Target: the small subunit processome component 20 homolog from Cacopsylla melanoneura, possibly a single domain of it.

Target sequence: MCFNWLAALAVKLSADELQSIALSALAPLVREMGTTEEKYADIRQAASEAANYYKKRLGSEVYLKLVATLQQRQDVRKAARKKERAQELIKNPQTAAKRKITKQLKRKEQKKKKMEIIKMKNKHKVK

Starting minibinder sequence: SSLSYRELLEMALENTKYHKKYMGDDGQRKFDALEEKIEEALKQGTDDKEEVISLIKEYFSILEDYLN

A model of the two together, with the target as the first chain:
């Protein structure tokens, strides 16, 4: 669904409007185009097709510069997240371990309750 | 010329609803606020191209922050 909307933007916006949002609109497309898992092949293809509308509207030179910028930003963010996670584990090793144990215990408890009630149930976050 | 700015906002609204399912609490809050802005603009029958583009830019700003 999202990729159809991104393609519609590339088709319908004026040149000035498109240029103002192109970097941002390409971000989710470039992210999906970079996946390697076989189960996401259809999503990669859809992202590539949507991105092609931006390439045609912006021209290959501008398009490739935007894609390179996005890939560099993604690499920097991945490195920063890995560093932050590693630092957090060093800084708060007991807190992380305590959280894991607590979560594990809560899951065990929930499973016991399910079995008693014969039905379903942790955590804590909704998506 | 066939797809109006109103229709682009309607599609944006559907995309905010779709993405909320896969975000943490902060991302969901930001998209909830954007959703309200889009619904209000659609209710008022916006003709303002700059308003539509501004809302679309806000959508992408939230999405980029989610990746952080």
């Amino acid at each position: 669904m999202c990729f159809n909307w991104l393609a519609a933007l590339a088709v319908k916006l004026s040149a000035d409007e498109l240029q103002s949002i192109a970097l941002s609109a390409l971000a989710p497309l470039v992210r999906e185009m970079g996946t390697t898992e076989e189960k996401y092949a259809d999503i990669r293809q859809a992202a590539s097709e949507a991105a092609n509308y931006y390439k045609k509207r912006l021209g290959s030179e501008v398009y490739l510069k935007l894609v390179a910028t996005l890939q560099q930003r993604q690499d920097v963010r991945k490195a920063a997240r890995k560093k932050e996670r590693a630092q957090e584990l060093i800084k708060n090793p007991q807190t992380a371990a305590k959280r894991k144990i607590t979560k594990q215990l809560k899951r065990k408890e929930q499973k016991k309750k399910k079995m008693e009630i014969i039905k379903m149930k942790n955590k804590h976050k909704v998506k | 010329s066939s797809l109006s700015y109103r229709e682009l906002l309607e599609m944006a609204l559907e995309n905010t609803k779709y993405h909320k399912k896969y975000m943490g609490d902060d991302g969901q809050r930001k998209f909830d606020a954007l959703e309200e802005k889009i619904e209000e603009a659609l209710k008022q029958g916006t003709d303002d191209k700059e308003e539509v583009i501004s809302l679309i830019k806000e959508y992408f700003s939230i999405l980029e922050d989610y990746l952080n």

Every structure and effect on binding described here is a computed estimate, and none has been measured.

## Design 1

Is Leu8Phe/Asn15Ser bad news for predicted binding? In the starting binder, our first reference, both sites lie on helix 1. Leu8 rests against target Ala8 and Leu9 and makes a backbone hydrogen bond to target Trp5, while Asn15 grazes target Cys2 and Trp5.

Prediction: Yes, it is bad news, and the reference stays. The model cannot place this variant reliably. A phenyl ring may be too bulky at position 8, though Ser15 could share the blame.

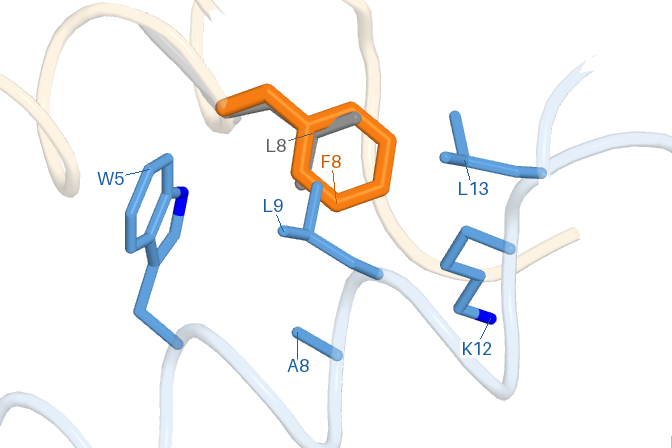
Leu8Phe laid onto the earlier pose near target Trp5, Ala8 and Leu9, with the old side chain gray, the new one orange and target residues blue. Only one of the repeated predictions is pictured each time, with dashes for its possible hydrogen bonds; the description keeps to bonds found in a majority of the models.

## Design 2

Is modelled binding preserved in Tyr5Trp/Lys49Arg? Binder Tyr5, on helix 1, contacts target Leu13 and Glu17 and hydrogen-bonds to the latter. Lys49, on helix 3, only brushes that glutamate.

Prediction: Yes, essentially preserved, so the reference is unchanged. The new tryptophan lies against target Lys12 and Leu13, and Arg49 forms a salt bridge with target Glu17. One polar link to the glutamate replaces another, which may explain the even result.

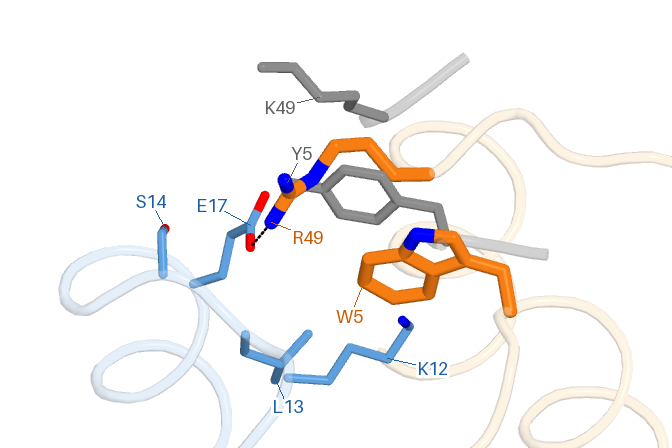
Tyr5Trp/Lys49Arg with target Lys12, Leu13 and Glu17.

## Design 3

What does Tyr5Trp/Ala12Gly/Asn15Ala/Leu63Phe do to predicted complex formation? On binder helix 1, Tyr5 meets target Leu13 and Glu17, Ala12 sits against target Trp5, and Asn15 skims target Cys2 and Trp5. Leu63, on helix 3, has no lasting partner.

Prediction: Complex formation is strongly favoured, and this becomes the reference. The binder settles differently, with its Trp5 on target Lys12 and Leu13 and Phe63 on target Pro28. Gly12 hardly meets target Trp5, but Ala15 now rests against it, and binder Met11 gains target Asn4 and Ala8. Smaller side chains may let helix 1 fit better around the target's indole, although no single substitution can be credited.

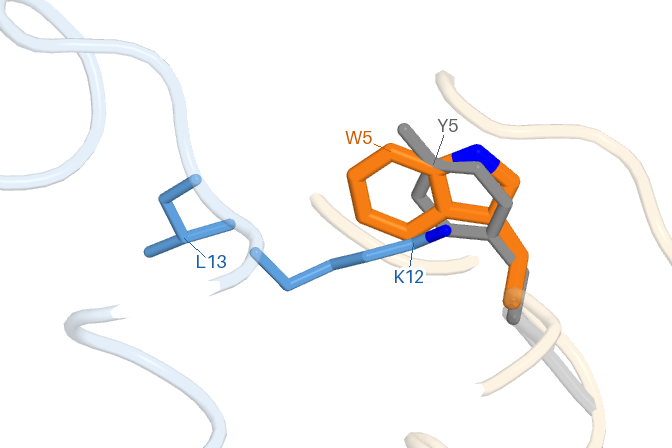
Tyr5Trp beside target Lys12 and Leu13, with the old binder laid onto the new pose.

## Design 4

Is Leu3Tyr/Glu64Arg expected to bind more strongly or more weakly than the reference? Binder Leu3, in the opening loop, makes a backbone hydrogen bond to target Lys12. Glu64, on helix 3, hydrogen-bonds to target Ser24.

Prediction: Neither; it is about on par and is not kept. Tyr3 retains the backbone bond and adds target Ala8, while Arg64 only grazes target Ser24 and a few helix 1 contacts fade. Small gains and losses plausibly cancel.

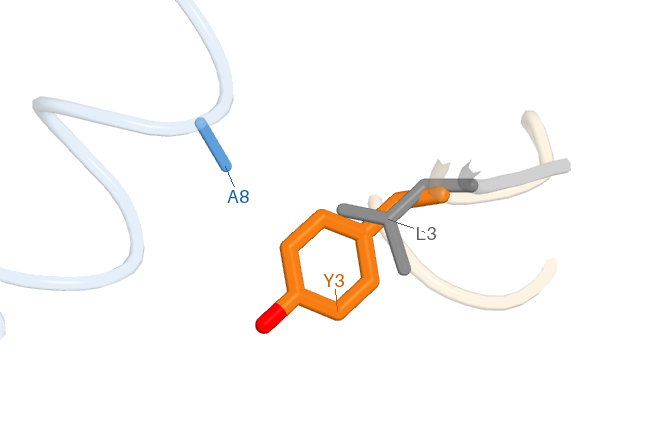
Leu3Tyr next to target Ala8.

## Design 5

How does Met11Ala/Glu14Asp look for predicted binding? On binder helix 1, Met11 spreads across target Asn4, Trp5 and Ala8, whereas Glu14 has no regular contact.

Prediction: Very poor; binding deteriorates sharply and the reference holds. No dependable arrangement emerges. Alanine probably cannot cover the surface that methionine does, though aspartate, a poor helix former, may add to the loss.

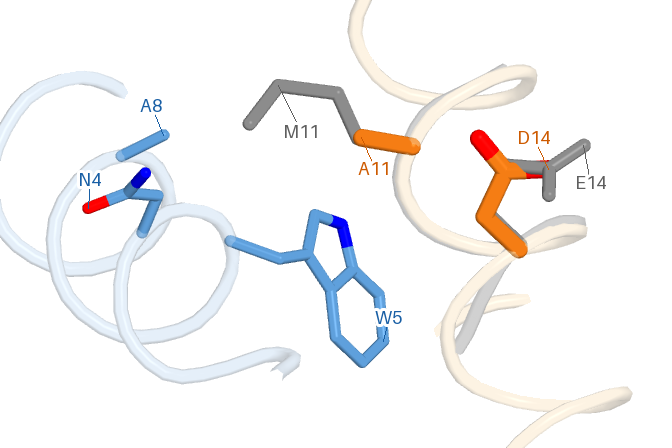
Met11Ala/Glu14Asp laid onto the earlier pose, with target Asn4, Trp5 and Ala8.

## Design 6

Does Ser4Gln/Trp5Lys/Ala15Tyr/Ile56Leu retain, exceed or fall short of the reference's modelled binding? Binder Ser4 brushes target Lys12, and binder Trp5 covers target Lys12 and Leu13. Ala15 touches target Trp5, and Ile56, on helix 3, touches target Leu9.

Prediction: It falls far short and is dropped. Its position on the target is uncertain. Lysine puts a like charge near target Lys12, and tyrosine may crowd the space that suited Ala15, but these effects cannot be separated.

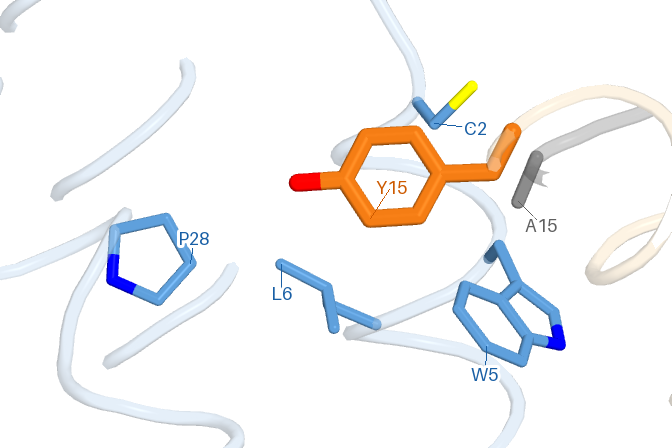
Ala15Tyr with target Cys2, Trp5, Leu6 and Pro28.

## Design 7

Would Ala15Val/Phe60Ile/Phe63Asn/Leu67Phe be bad news for computed binding? Binder Phe60, on helix 3, nestles among target Trp5, Leu6, Leu9, Ile21, Ser24 and Ala25. Binder Ala15, Phe63 and Leu67 meet target Trp5, Pro28 and Ala27, respectively.

Prediction: Yes, very bad news, and the reference stands. The model finds no convincing complex. Phe60Ile is a natural suspect, since a shorter, branched side chain would underfill that largely nonpolar pocket. Valine could also be too wide at position 15.

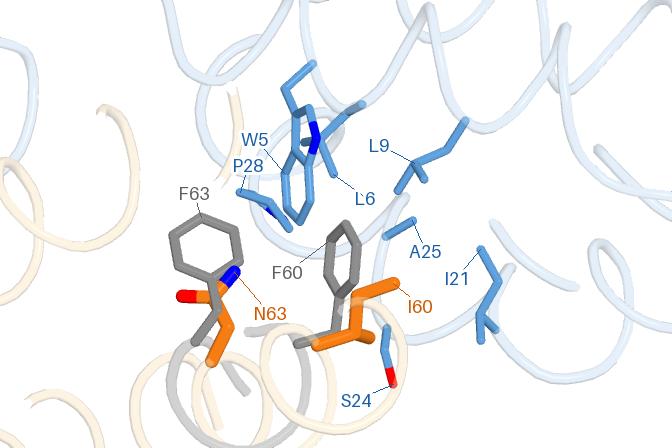
Phe60Ile/Phe63Asn with target Trp5, Leu9, Ile21, Ser24 and Pro28.

## Design 8

Does Glu14Met/Phe63Asn preserve predicted binding? Binder Glu14 stays clear of the target, and Phe63 leans on target Pro28.

Prediction: Yes, it is essentially preserved, and the reference remains. Neither new residue holds a contact. The binder moves, bringing Ile56 onto target Trp5 and taking Leu67 off target Ala27. The ring at position 63 seems dispensable, which points to the other substitutions in design 7.

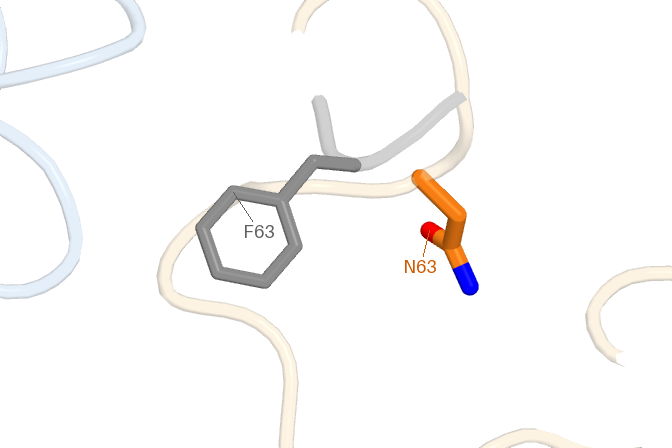
Phe63Asn, with the old binder laid onto the new pose and no target residue near enough to draw.

## Design 9

How is Glu14Phe/Gln28Asp predicted to affect complex formation? Neither binder Glu14 nor Gln28, on helix 2, engages the target consistently.

Prediction: Complex formation is disfavoured, so both substitutions are discarded. Phe14 reaches target Met1, and Asp28 remains out of contact. The contacts do not explain the decline; aspartate might unsettle helix 2.

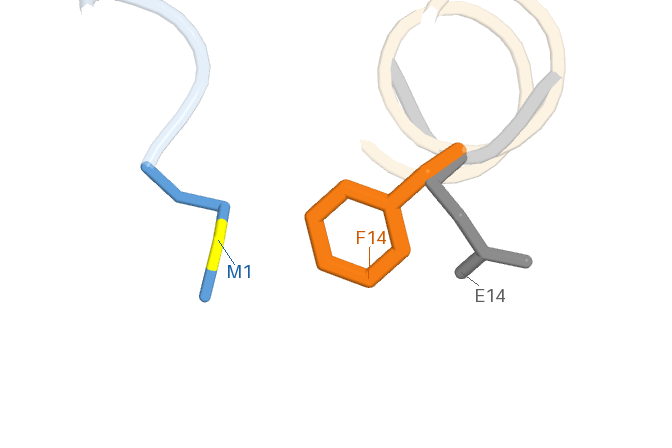
Glu14Phe by target Met1, with the old binder laid onto the new pose.

## Design 10

Is Lys57Tyr/Leu67Gln a stronger or weaker binder than the reference in the model? Binder Lys57, on helix 3, skims target Ser20 and Ile21. Leu67, in the closing loop, rests on target Ala27.

Prediction: Stronger, and it becomes the reference. Tyr57 lies against target Glu17 and Ile21, while Gln67 only brushes target Ala27 and Arg31. A broad ring probably covers the isoleucine better than flexible lysine does, though glutamine may also suit the edge of the interface.

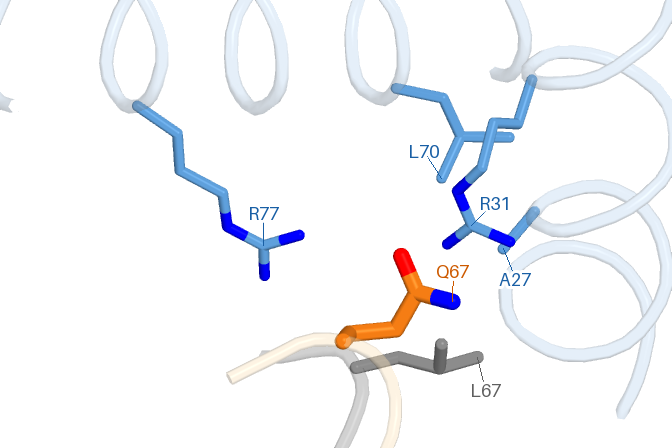
Leu67Gln near target Ala27 and Arg31, with the old binder laid onto the new pose.

## Design 11

What is the outlook for modelled binding with Phe63Leu/Glu64Ser? Late in binder helix 3, Phe63 contacts target Ser24 and Pro28, and Glu64 just reaches Ser24.

Prediction: Unremarkable, with binding about unchanged and the reference retained. Both new side chains merely graze target Ser24. As in design 8, losing the contact with target Pro28 appears to cost little.

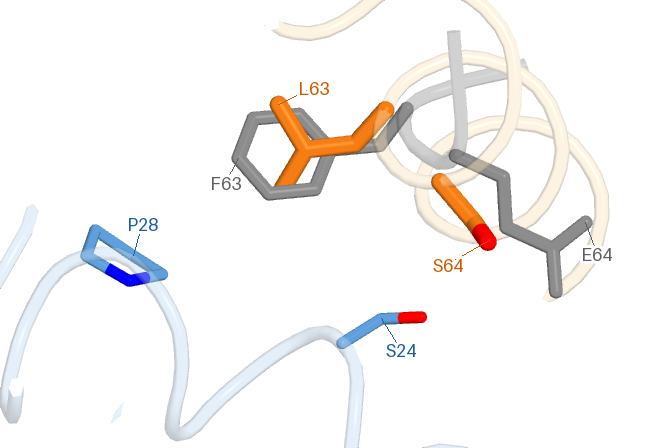
Phe63Leu/Glu64Ser with target Ser24 and Pro28.

## Design 12

Is Trp5Glu/Tyr18Lys/His19Trp/Tyr22Glu expected to match, exceed or fall short of the reference? Along binder helix 1, Trp5 covers target Lys12 and Leu13, and Tyr18 meets target Cys2. His19 and Tyr22 have no persistent partners.

Prediction: It falls far short and is set aside. Glu5 scarcely reaches target Lys12, and Lys18 loses contact. Trp19 lands on target Met1, which Glu22 brushes. The lost aromatic coverage at positions 5 and 18 likely outweighs these additions, even with an opposite charge offered to the target's lysine.

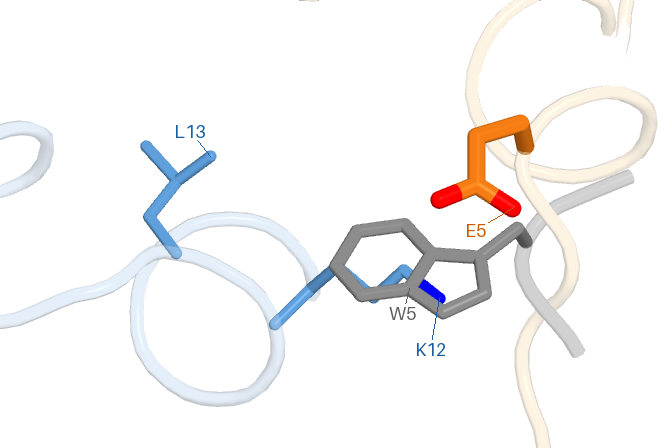
Trp5Glu with target Lys12 and Leu13.

## Design 13

Is Ser4Ala/Leu8Val bad news for expected binding? Binder Ser4 lightly touches target Lys12, and Leu8 sits against target Ala8, Leu9 and Lys12.

Prediction: No, it is neither good nor bad, and the reference stays. Ala4 makes no regular contact, and Val8 meets target Trp5 and Lys12. Binder Leu3 gains contacts while Met11 loses some. Position 8 seems to accept a smaller aliphatic side chain, perhaps because its neighbours adjust.

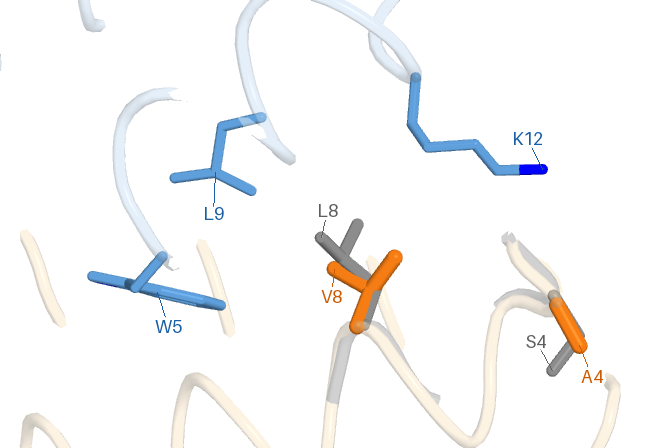
Leu8Val/Ser4Ala with target Trp5, Leu9 and Lys12, the old binder laid onto the new pose.

## Design 14

Is computed binding preserved in Ser1Phe/Phe60Tyr/Glu64Ala/Tyr66Ile? Binder Phe60 fills the pocket between target Trp5, Leu6, Leu9, Ile21, Ser24 and Ala25. Glu64 skims target Ser24, while Ser1 and Tyr66 make no lasting contact.

Prediction: No, it is greatly reduced, and the variant is dropped. The model cannot settle on a placement. Only Phe60 among these residues is deeply engaged, so a buried hydroxyl without room or a partner is the likeliest cause, though it is not tested alone.

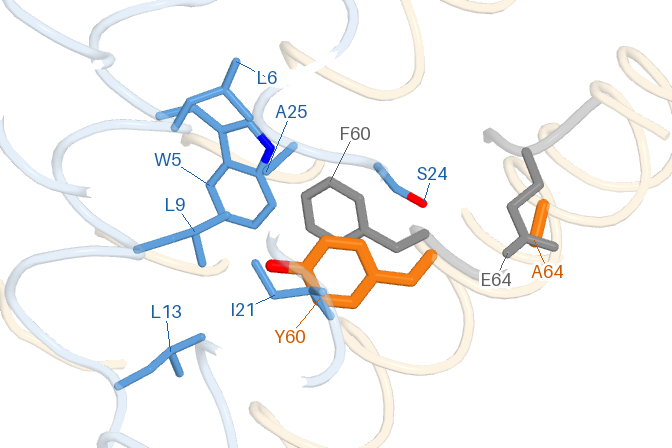
Phe60Tyr/Glu64Ala laid onto the earlier pose, with target Trp5, Leu6, Leu9, Ile21 and Ser24.

## Design 15

What outcome is predicted for complex formation with Tyr18Glu/Tyr57Met? Binder Tyr18 touches target Cys2, and Tyr57 lies over target Glu17 and Ile21.

Prediction: Complex formation is strongly disfavoured, and the reference holds. Glu18 still meets target Cys2, and Met57 contacts target Ile21 and Ser24, but the binder is displaced. Its Glu64 gains a salt bridge to target Arg77, while Phe60 leaves target Ile21 and Ile53 leaves target Glu17. One or both tyrosines may help keep the central contacts aligned.

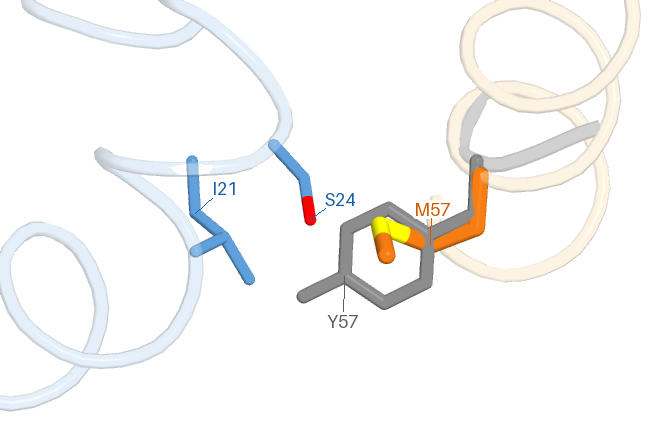
Tyr57Met near target Ile21 and Ser24, with the old binder laid onto the new pose.

## Design 16

Should we expect Ile56Asp/Tyr66Phe to bind more strongly or more weakly than the reference? On binder helix 3, Ile56 presses against target Leu9, and Tyr66 has no regular partner.

Prediction: More weakly, so it is not kept. Asp56 meets target Trp5 instead, and Phe66 stays out of contact. As the binder reorients, Tyr18 hydrogen-bonds to target Glu32, but binder Trp5, Leu8 and Met11 all lose contacts. A carboxylate is probably unwelcome on this greasy surface.

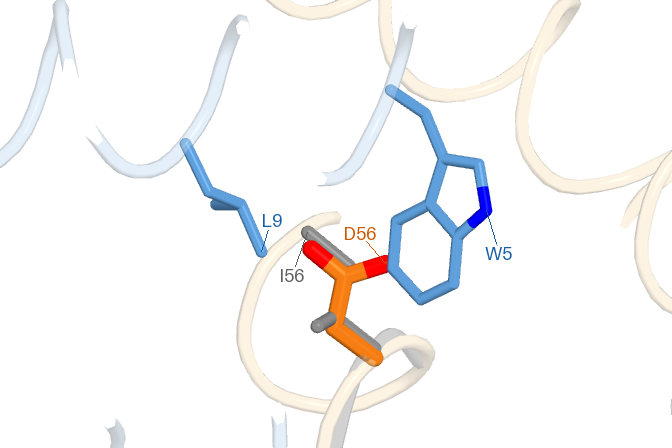
Ile56Asp with target Trp5 and Leu9, the old binder laid onto the new pose.

## Design 17

How does predicted binding look for Leu8Asn/Met11Lys/Tyr18Gln/Ile56Met? Binder Leu8 contacts target Ala8, Leu9 and Lys12, and Met11 spans target Asn4, Trp5 and Ala8. Tyr18 meets target Cys2, and Ile56 meets target Leu9.

Prediction: Very poor; binding deteriorates greatly and the reference stands. In an altered orientation, Asn8 touches target Trp5 and Ala8, and Lys11 keeps only target Asn4. Gln18 reaches target Cys2 and Ile43, and Met56 target Trp5 and Leu9. Making the contact face of helix 1 polar likely sacrifices hydrophobic burial.

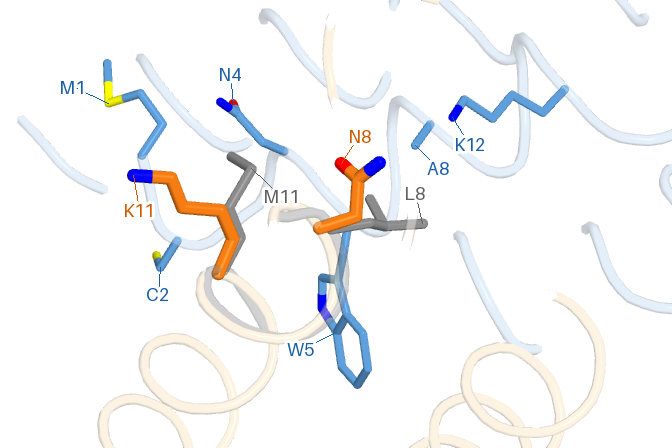
Leu8Asn/Met11Lys with target Asn4, Trp5, Ala8 and Lys12, the old binder laid onto the new pose.

## Design 18

Does Glu14Gln/Tyr66Ser retain, exceed or fall short of the reference's computed binding? Binder Glu14 at most brushes target Cys2, and Tyr66 holds no contact.

Prediction: It retains it, and the reference is unchanged. Neither Gln14 nor Ser66 engages the target consistently, which fits both sites lying outside the main interface.

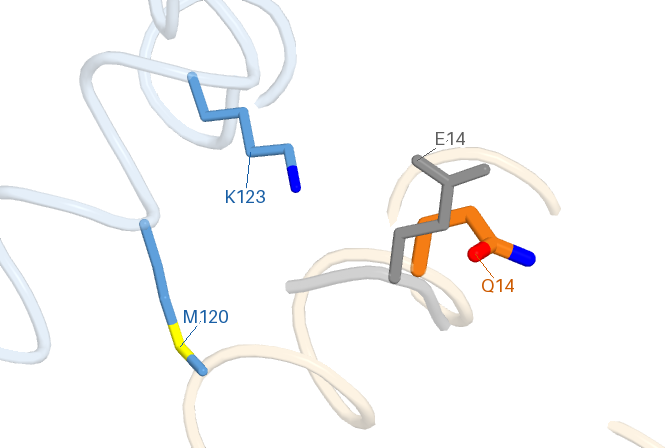
Glu14Gln with target Met120 and Lys123.

## Design 19

Is Glu40Ala/Tyr59Phe bad news for modelled binding? Binder Glu40, on helix 2, stays off the target, and Tyr59, on helix 3, grazes target Trp5.

Prediction: No, it is good news, and this becomes the reference. Phe59 now sits against target Trp5, binder Tyr57 gains target Ser20, and Ala40 remains out of contact. Removing the hydroxyl may let the ring approach the indole more closely, although an indirect effect of Ala40 is possible.

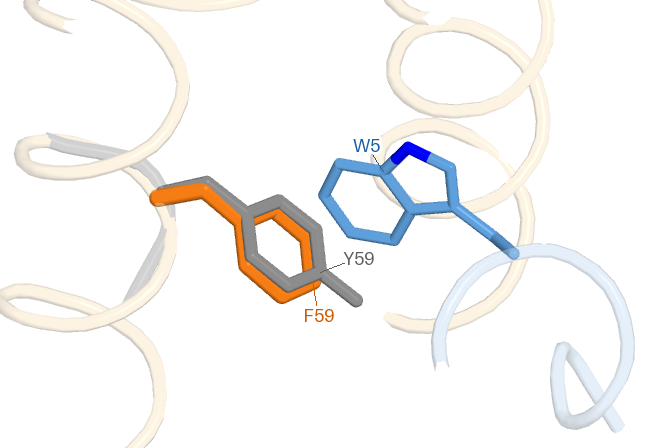
Tyr59Phe beside target Trp5, with the old binder laid onto the new pose.

## What the target wants from a binder

Design 19 is the best overall, with a confidently modelled interface and predicted binding far better than at the start. It carries Tyr5Trp/Ala12Gly/Asn15Ala/Glu40Ala/Lys57Tyr/Tyr59Phe/Leu63Phe/Leu67Gln.

Final sequence: SSLSWRELLEMGLEATKYHKKYMGDDGQRKFDALEEKIEAALKQGTDDKEEVISLIYEFFSIFEDYQN

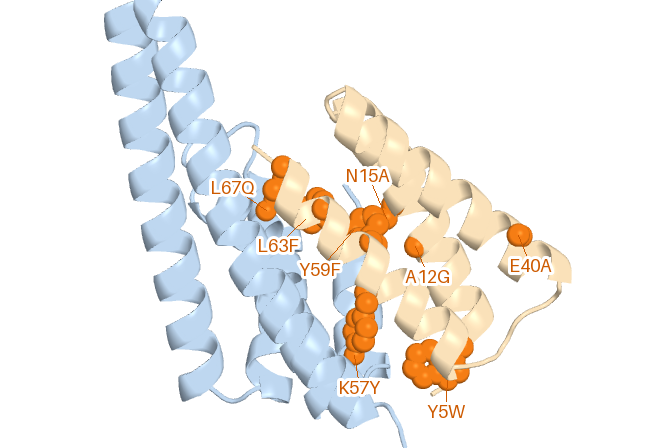
The whole final complex, with the target pale blue, the binder pale orange and side chains that differ from the start as orange spheres.

The predictions favour a largely nonpolar face formed by binder helices 1 and 3, though most evidence comes from combined substitutions. At its centre, binder Phe60 fills the pocket lined by target Trp5, Leu6, Leu9, Ile21, Ser24 and Ala25. Target Trp5 is further surrounded by binder Met11, Phe59 and a small Ala15, while target Leu9 takes aliphatic side chains at binder positions 8 and 56.

Around this core, the models favour aromatic rings: binder Trp5 over target Lys12 and Leu13, Tyr57 over target Ser20 and Ile21, and Tyr18 at the target's N-terminus. Binder Ile53 contacts target Leu13 and Glu17, and Lys49 pairs with that glutamate. Binder positions 4, 63, 64 and 66 appear more forgiving.

The predictions argue against replacing binder Phe60, even with tyrosine, shortening Met11, enlarging positions 8 or 15, or placing charges at 5, 11, 18 or 56. New contacts at the rim are not expected to make up for a disturbed hydrophobic core.